The target was a cupin domain-containing protein from Bacilli.

Target sequence: MKKISTANHLGEKNKHVEKVLSLANADVVNIQLKAGEEIPEHDSKRDVVIVIRQGEVKFTVEGNEVHLREGDFLQLNPVEKHSLTAISEIDIVVFQIVAGE

Starting nanobody, numbered sequentially along the chain: QVQLQESGGGLEQPGGSLRLSCATSGVPFSSLQMGWYRQAPGKQRELVATFIKPDKTYYADFVEGRFTISRDNAKNTVYLQMNGLRPEDTAVYYCHAEYRSAPGRPLERYWGQGTQVTVSS

Structure prediction before any mutation:
Amino acid sequence: MKKISTANHLGEKNKHVEKVLSLANADVVNIQLKAGEEIPEHDSKRDVVIVIRQGEVKFTVEGNEVHLREGDFLQLNPVEKHSLTAISEIDIVVFQIVAGE
Amino acid sequence: QVQLQESGGGLEQPGGSLRLSCATSGVPFSSLQMGWYRQAPGKQRELVATFIKPDKTYYADFVEGRFTISRDNAKNTVYLQMNGLRPEDTAVYYCHAEYRSAPGRPLERYWGQGTQVTVSS
């Protein structure tokens, strides 16, 4: 059993990206952005599940925009290209899971 | 410490216009990240429009170009110009601010008391 706590780093920086857990078949990443900050377009070979812990964020996935807020989940298939822009200050958790089969 | 006061709501007909104002005090206006939310009866509060950075804005999809957020730094005031009003715009509109008093301090979020906008069907 491991308990992992994440501190807020946005008092000192505009963007914080930290892998907070590495398992054999998954990585867990915490992303914190000040309003207006962005993560540029990229994709992953893994299944991606994103949980919005705090704030408002706009994702663009394969050219389609989706607005997410606190408590929302977003699932991304492998190789779907995506970017995000913080609409307010945000804290999100990203699960990157080795795709099945 | 941060105080927000909305005004400008009221009753309007479809296609009409209203201008909401949110006066701020208590901290430097330039330190506030400001926006507008709304809440209709039985629905969750939802973002309408917000400043992201001094020169960038975000609008929810339902705005469809009808609303404009603006500000007057000399008056420490944020506005929401609402044109082409529809009955589905009926809601209480809230001014919202995010504020951090110093590096390393927690983010503070503030809400106004709300102003009612009613668009008759």

Every structure here, and every gain, loss or lack of change in binding, was estimated by computation rather than measured.

The first step, K53W/Y58S, changed the binder's CDR2. Lys53 had rested on the target's Gly36 and formed a salt bridge with Glu37, while Tyr58 lay against Ile87. The predicted effect was negative. No reliable pose emerged, and either the lost charge pair or the lost ring could have been responsible.

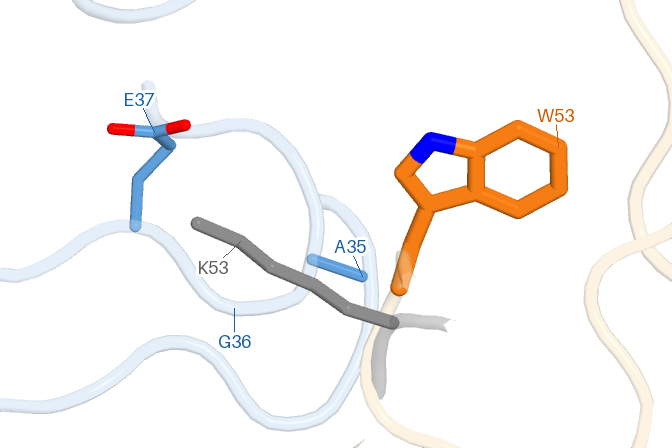
K53W overlaid on the earlier pose by target Gly36 and Glu37, with the old side chain gray, the new one orange and target residues blue. Throughout, dashed lines are the polar contacts of just the one model drawn; the discussion ignores those that don't recur across predictions.

Next came R100Y in CDR3, where the arginine had touched the target's Leu10 and Gly11 and paired with Glu89. Computed binding went down, and the binder could not be placed with confidence. Tyrosine offers bulk but no positive charge, so the missing salt bridge was a likely cause.

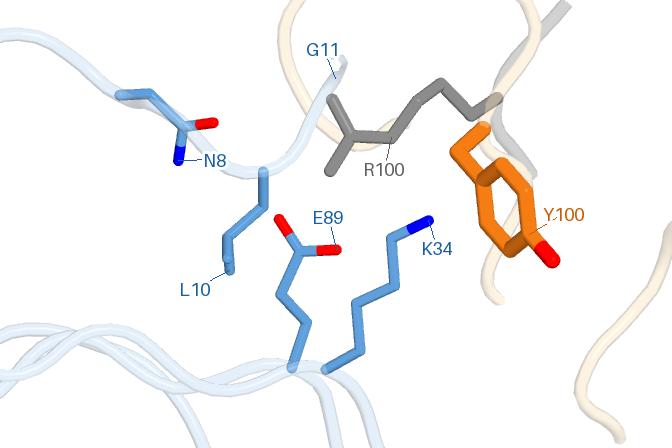
R100Y overlaid on the earlier pose, near target Leu10, Gly11 and Glu89.

Step three combined Y58F/R100F/G104I. Besides the binder's Tyr58 on target Ile87 and its Arg100 by Glu89, this altered Gly104 in CDR3, which only grazed target Gly11. The variant ranked lower and had no dependable pose. Arg100's charge was again gone, though the three effects could not be separated.

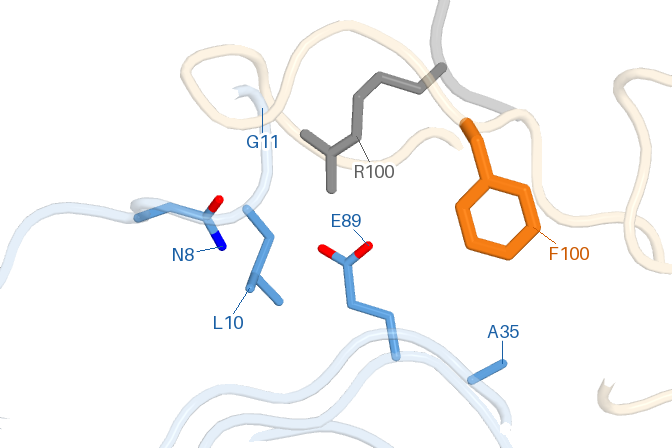
R100F overlaid on the earlier pose, near target Leu10, Gly11 and Glu89.

Y58R/L107F replaced the tyrosine on target Ile87 and a CDR3 leucine lying against target Glu89. Computed binding fell, with the placement uncertain. A charged arginine may have suited the nonpolar isoleucine poorly, or phenylalanine may have crowded the loop.

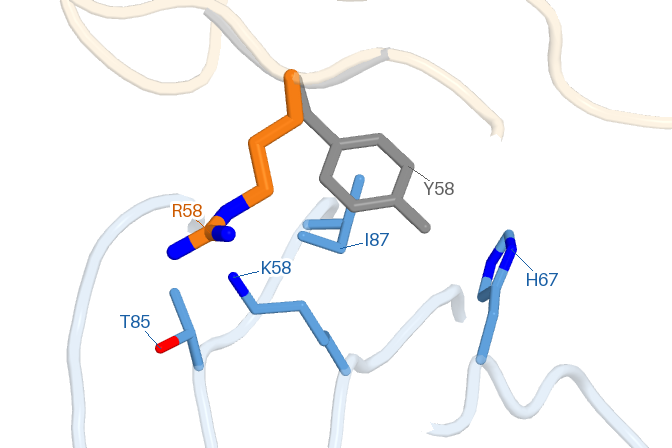
Y58R overlaid on the earlier pose, near target His67 and Ile87.

E98R reversed a charge in CDR3. The glutamate had sat against the target's Ser88 and hydrogen-bonded to the backbone of Glu89. The predicted effect was negative, and no trustworthy pose was found. A carboxylate can accept a hydrogen bond from a backbone NH and arginine cannot, which may have mattered more than the target's nearby negative charge.

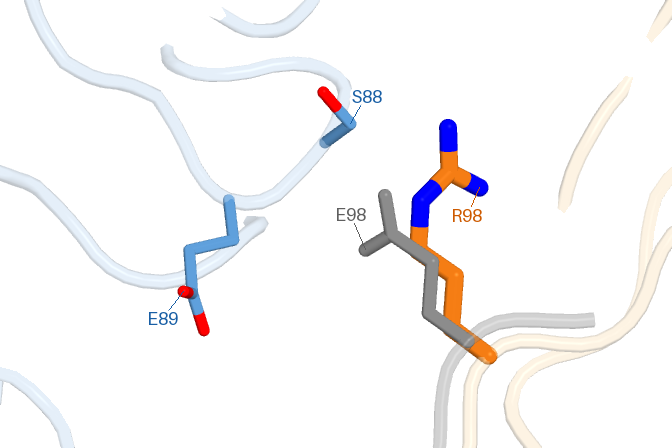
E98R beside target Ser88 and Glu89.

Step six tried Y58F alone, removing just the hydroxyl from the ring on target Ile87. Computed binding went up. Phe58 kept that contact and also met the target's His67, suggesting that the patch preferred a ring without a polar tip. This substitution was therefore unlikely to explain step three by itself, and it entered the baseline.

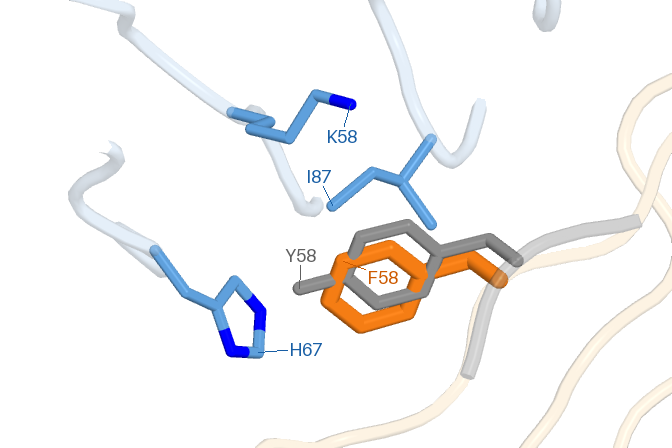
Y58F beside target His67 and Ile87.

I52M altered a CDR2 residue that had touched the target's Ala35, Gly36 and Ile87. The design ranked higher and became the baseline. Met52 touched only Ile87, so added contacts did not explain the gain; perhaps an unbranched, flexible side chain fitted more comfortably.

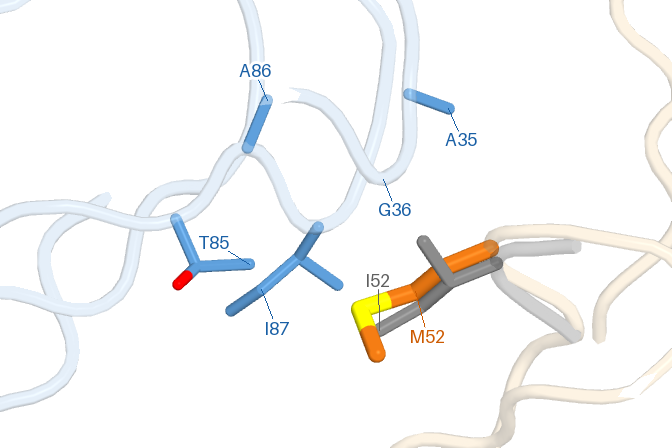
I52M near target Ala35, Gly36 and Ile87.

In F58W/G104K, the outgoing phenylalanine had covered target His67 and Ile87, and the glycine by now shared a backbone hydrogen bond with target Gly11. The predicted effect was positive, and both were carried forward. Trp58 covered the same pair, Lys104 lay against the target's Glu12 in a salt bridge, and the binder's Gln33 regained contact with target Ala35. The larger ring, the new charge pair or both could have helped.

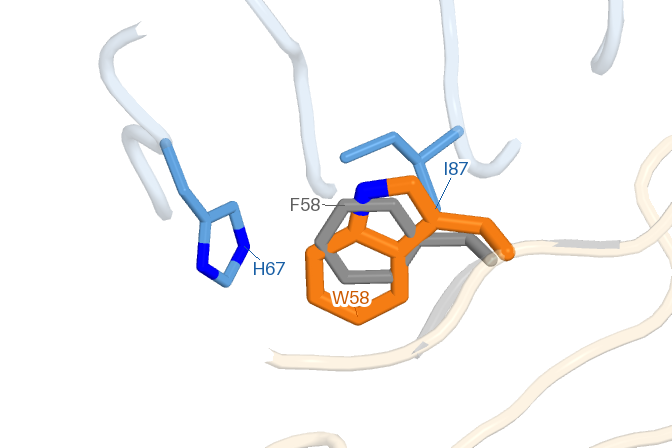
F58W beside target His67 and Ile87.

R109A shortened a CDR3 arginine that had leaned on the target's Gln54. Down went computed binding. Alanine made no lasting contact, and the binder also lost Glu98's hydrogen bond to target Glu89, Lys104's packing on Glu12 and Gln33's contact with Ala35. The arginine may thus have helped position the whole loop.

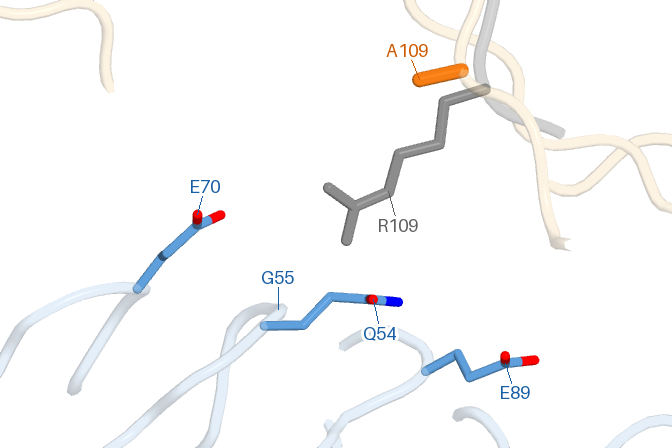
R109A near target Gln54 and Glu89.

Step ten was M52L/W58V/E98H. In the baseline, the binder's Met52 and Trp58 both lay on target Ile87, the tryptophan also met His67, and Glu98 bonded to the backbone of Glu89. The variant ranked far lower, with no credible pose. Giving up the large ring and the carboxylate together may have been too much, though no single substitution could be blamed.

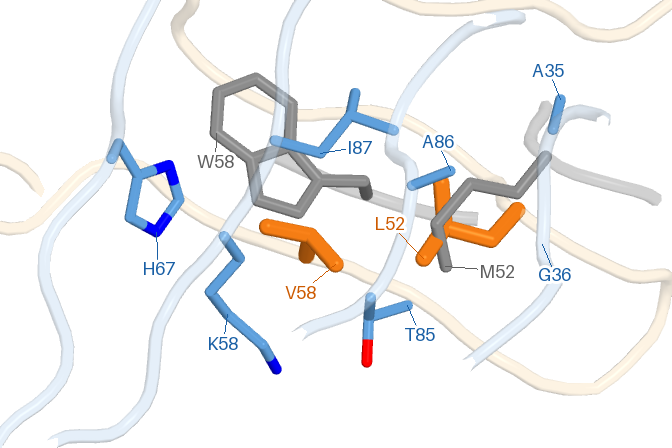
M52L and W58V near target His67, Thr85 and Ile87.

W58S then changed only the tryptophan spanning target His67 and Ile87. Computed binding dropped sharply. Ser58 still touched Ile87 but not His67. In the binder's framework, Tyr37 traded its hydrogen bond with target Glu56 for simple packing, and Leu47 lost contact with that glutamate. A small polar side chain apparently could not cover this surface.

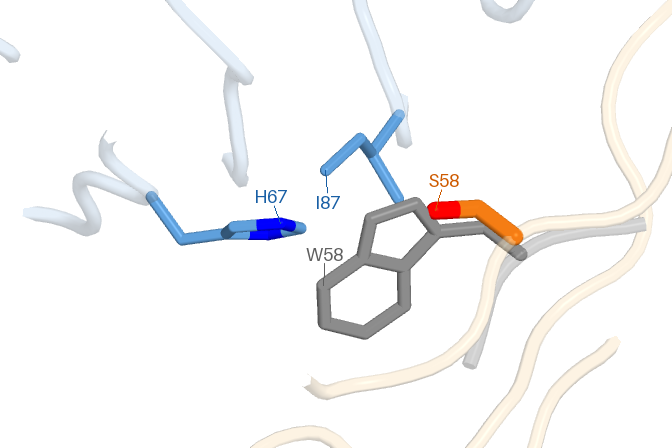
W58S beside target His67 and Ile87.

R100L/R109K replaced two CDR3 arginines, the first touching target Gly11 and paired with Glu89, the second resting on Gln54. The predicted effect was strongly negative, and the pose was unresolved. Leucine could not form the salt bridge, and lysine, although positive, might not have substituted for arginine's broad, flat tip.

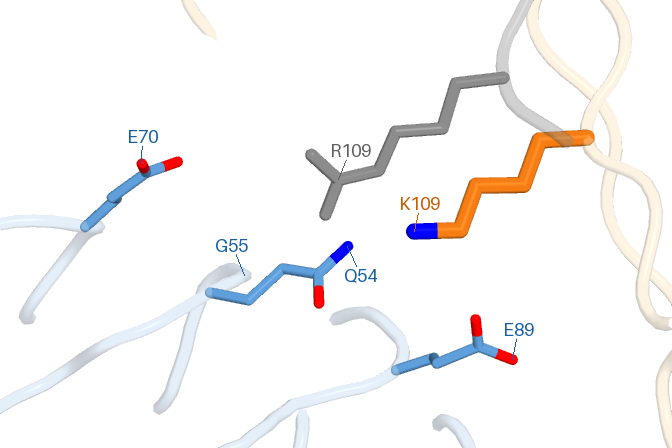
R109K near target Gln54 and Glu89.

T50V/K53R returned to CDR2, where Thr50 had merely brushed target Ile87 and Lys53 had contacted Gly36 and Glu37. This pair ranked lower. Val50 remained just as marginal. Arg53 made a backbone hydrogen bond with target Ala35, but lacked the salt bridge and sat near the target's positive Lys34. Keeping the charge was perhaps of little use when it landed in the wrong place.

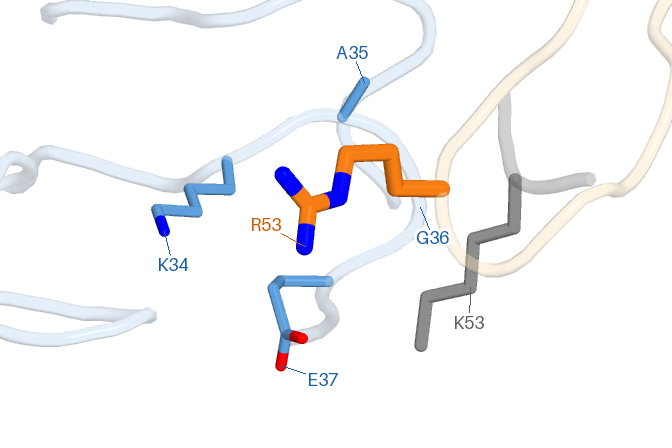
K53R near target Lys34, Ala35 and Glu37.

M52I restored the original residue in place of the methionine on target Ile87. Computed binding decreased. Ile52 touched both Ala35 and Ile87, while the binder's Gln33 lost its contact with Ala35. As in step seven, the side chain that branches close to the backbone seemed the poorer fit.

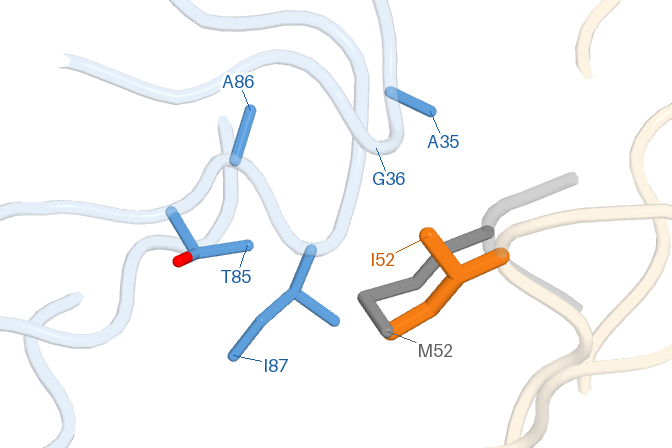
M52I near target Ala35 and Ile87.

With K53Y, a ring replaced the lysine that had met target Gly36 and Glu37. The predicted effect was negative. The binder adopted a different pose, with Tyr53 against the target's Val17, Ile39, Pro40 and His42. That new packing apparently did not make up for abandoning the original arrangement and its salt bridge.

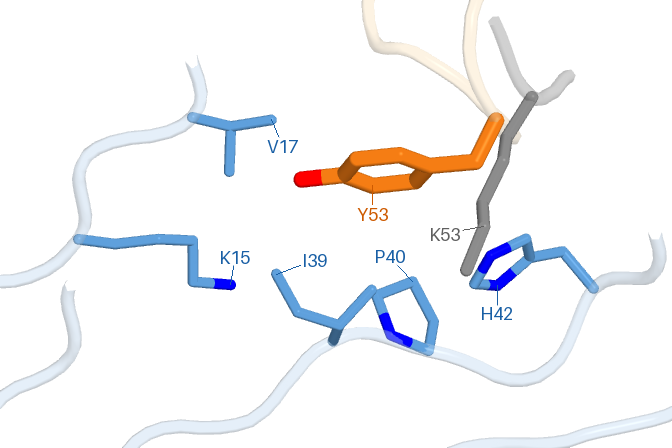
K53Y near target Val17, Ile39, Pro40 and His42, with the old binder overlaid on the new pose.

Q33T/W58Y changed the CDR1 glutamine on target Ala35 and the tryptophan on His67 and Ile87. The design ranked below the baseline. Thr33 had no stable contact, and Tyr58 reached only Ile87. The binder's Leu47 and Met52 picked up His67 and Ala35, respectively, but its Asp61 came near the target's like-charged Glu65. Tyrosine's weaker coverage echoed step six, although the threonine may also have contributed.

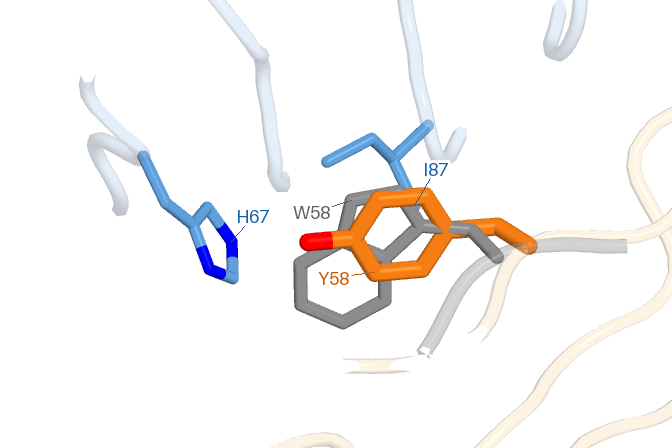
W58Y beside target His67 and Ile87.

P103S/R109S put two serines into CDR3, replacing a proline that skimmed target Gly11 and Glu12 and the arginine on Gln54. Computed binding fell steeply, and no convincing pose remained. Shortening Arg109 had been costly before, and losing proline's rigidity may have loosened the loop further.

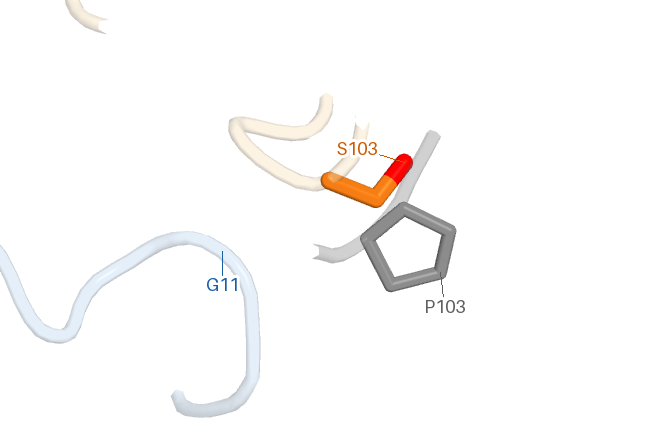
P103S overlaid on the earlier pose, near target Gly11.

K53Q/E98N/K104Y neutralized three binder residues: the lysines paired with target Glu37 and Glu12, and the glutamate bonded to Glu89's backbone. The variant ranked much lower and could not be reliably positioned. Removing two salt bridges at once was a plausible cause, but the individual costs were unknown.

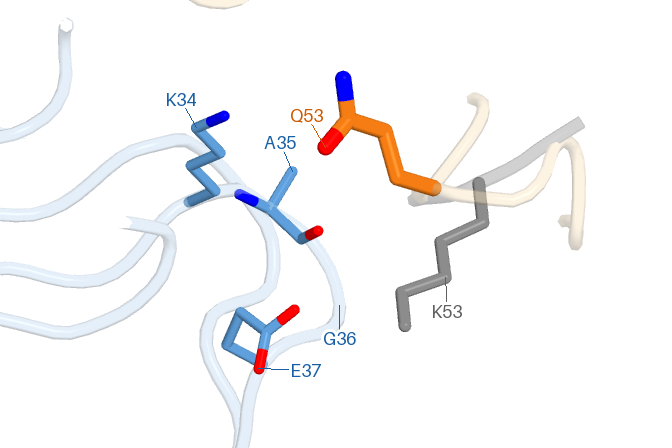
K53Q near target Gly36 and Glu37.

Step nineteen was M52F/S101E/L107S. The binder's Met52 had lain on target Ile87 and its Leu107 on Glu89, while Ser101 in CDR3 had no regular partner. Computed binding rose, and all three substitutions were kept. The pose shifted. Phe52 lay against the target's Thr85 and Ile87 and made a backbone hydrogen bond with Gly36. Glu101 hydrogen-bonded to target Asn14, and Ser107 touched Leu10 while bonding to Lys34 and Glu89.

Elsewhere, the binder's Lys53 now paired with target Glu38, and its Glu98 touched Ser88 but came close to Glu89's negative charge. Binder Gln33 lost target Ala35, Tyr37 lost its bond to Glu56, and Gln44 no longer packed on Arg69. The new hydrogen bonds and aromatic packing probably outweighed these costs, though no one substitution could take the credit.

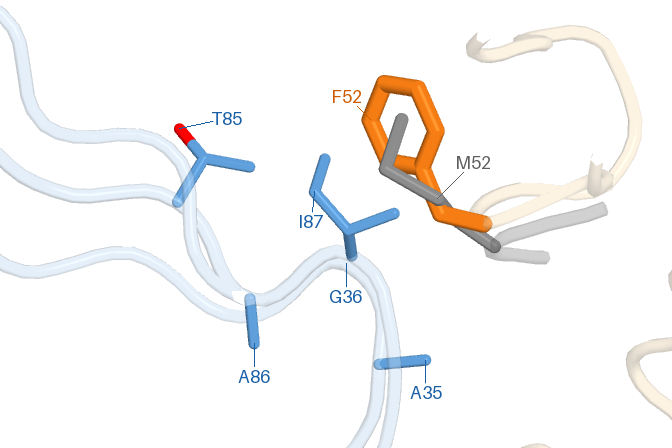
M52F near target Gly36, Thr85 and Ile87.

That design was the best overall. Carrying I52F/Y58W/S101E/G104K/L107S, it ranked far higher than the start and had a confidently predicted interface.

Final sequence: QVQLQESGGGLEQPGGSLRLSCATSGVPFSSLQMGWYRQAPGKQRELVATFFKPDKTWYADFVEGRFTISRDNAKNTVYLQMNGLRPEDTAVYYCHAEYREAPKRPSERYWGQGTQVTVSS

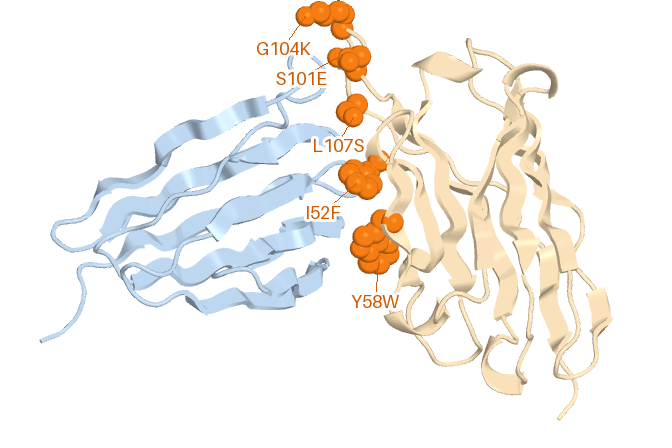
The final complex, with the target pale blue, the binder pale orange and side chains that differ from the start as orange spheres.

The predictions favored a binder that covered the target's His67, Thr85 and Ile87 with large, mostly nonpolar side chains. That meant tryptophan or phenylalanine at binder position 58, and methionine or, in the final combination, phenylalanine at 52. Lysine suited position 53, within reach of target Glu37 or Glu38, and glutamate suited 98, bonded to Glu89's backbone. In the framework, binder Gln44 and Arg45 hydrogen-bonded to target Arg69, and Leu47 rested on Glu56.

Around the target's loop from Leu10 to Asn14 and the nearby Lys34, the best model relied on CDR3 hydrogen bonds, many through the backbone, with Glu101, Lys104 and Ser107 introduced only in combinations. The predictions also favored keeping the binder's Arg100 and Arg109, although neither made a steady target contact in the final pose. They argued against a small residue at 58, isoleucine at 52, a charge reversal at 98, and trading the charges at 53 or 100 for aromatic bulk.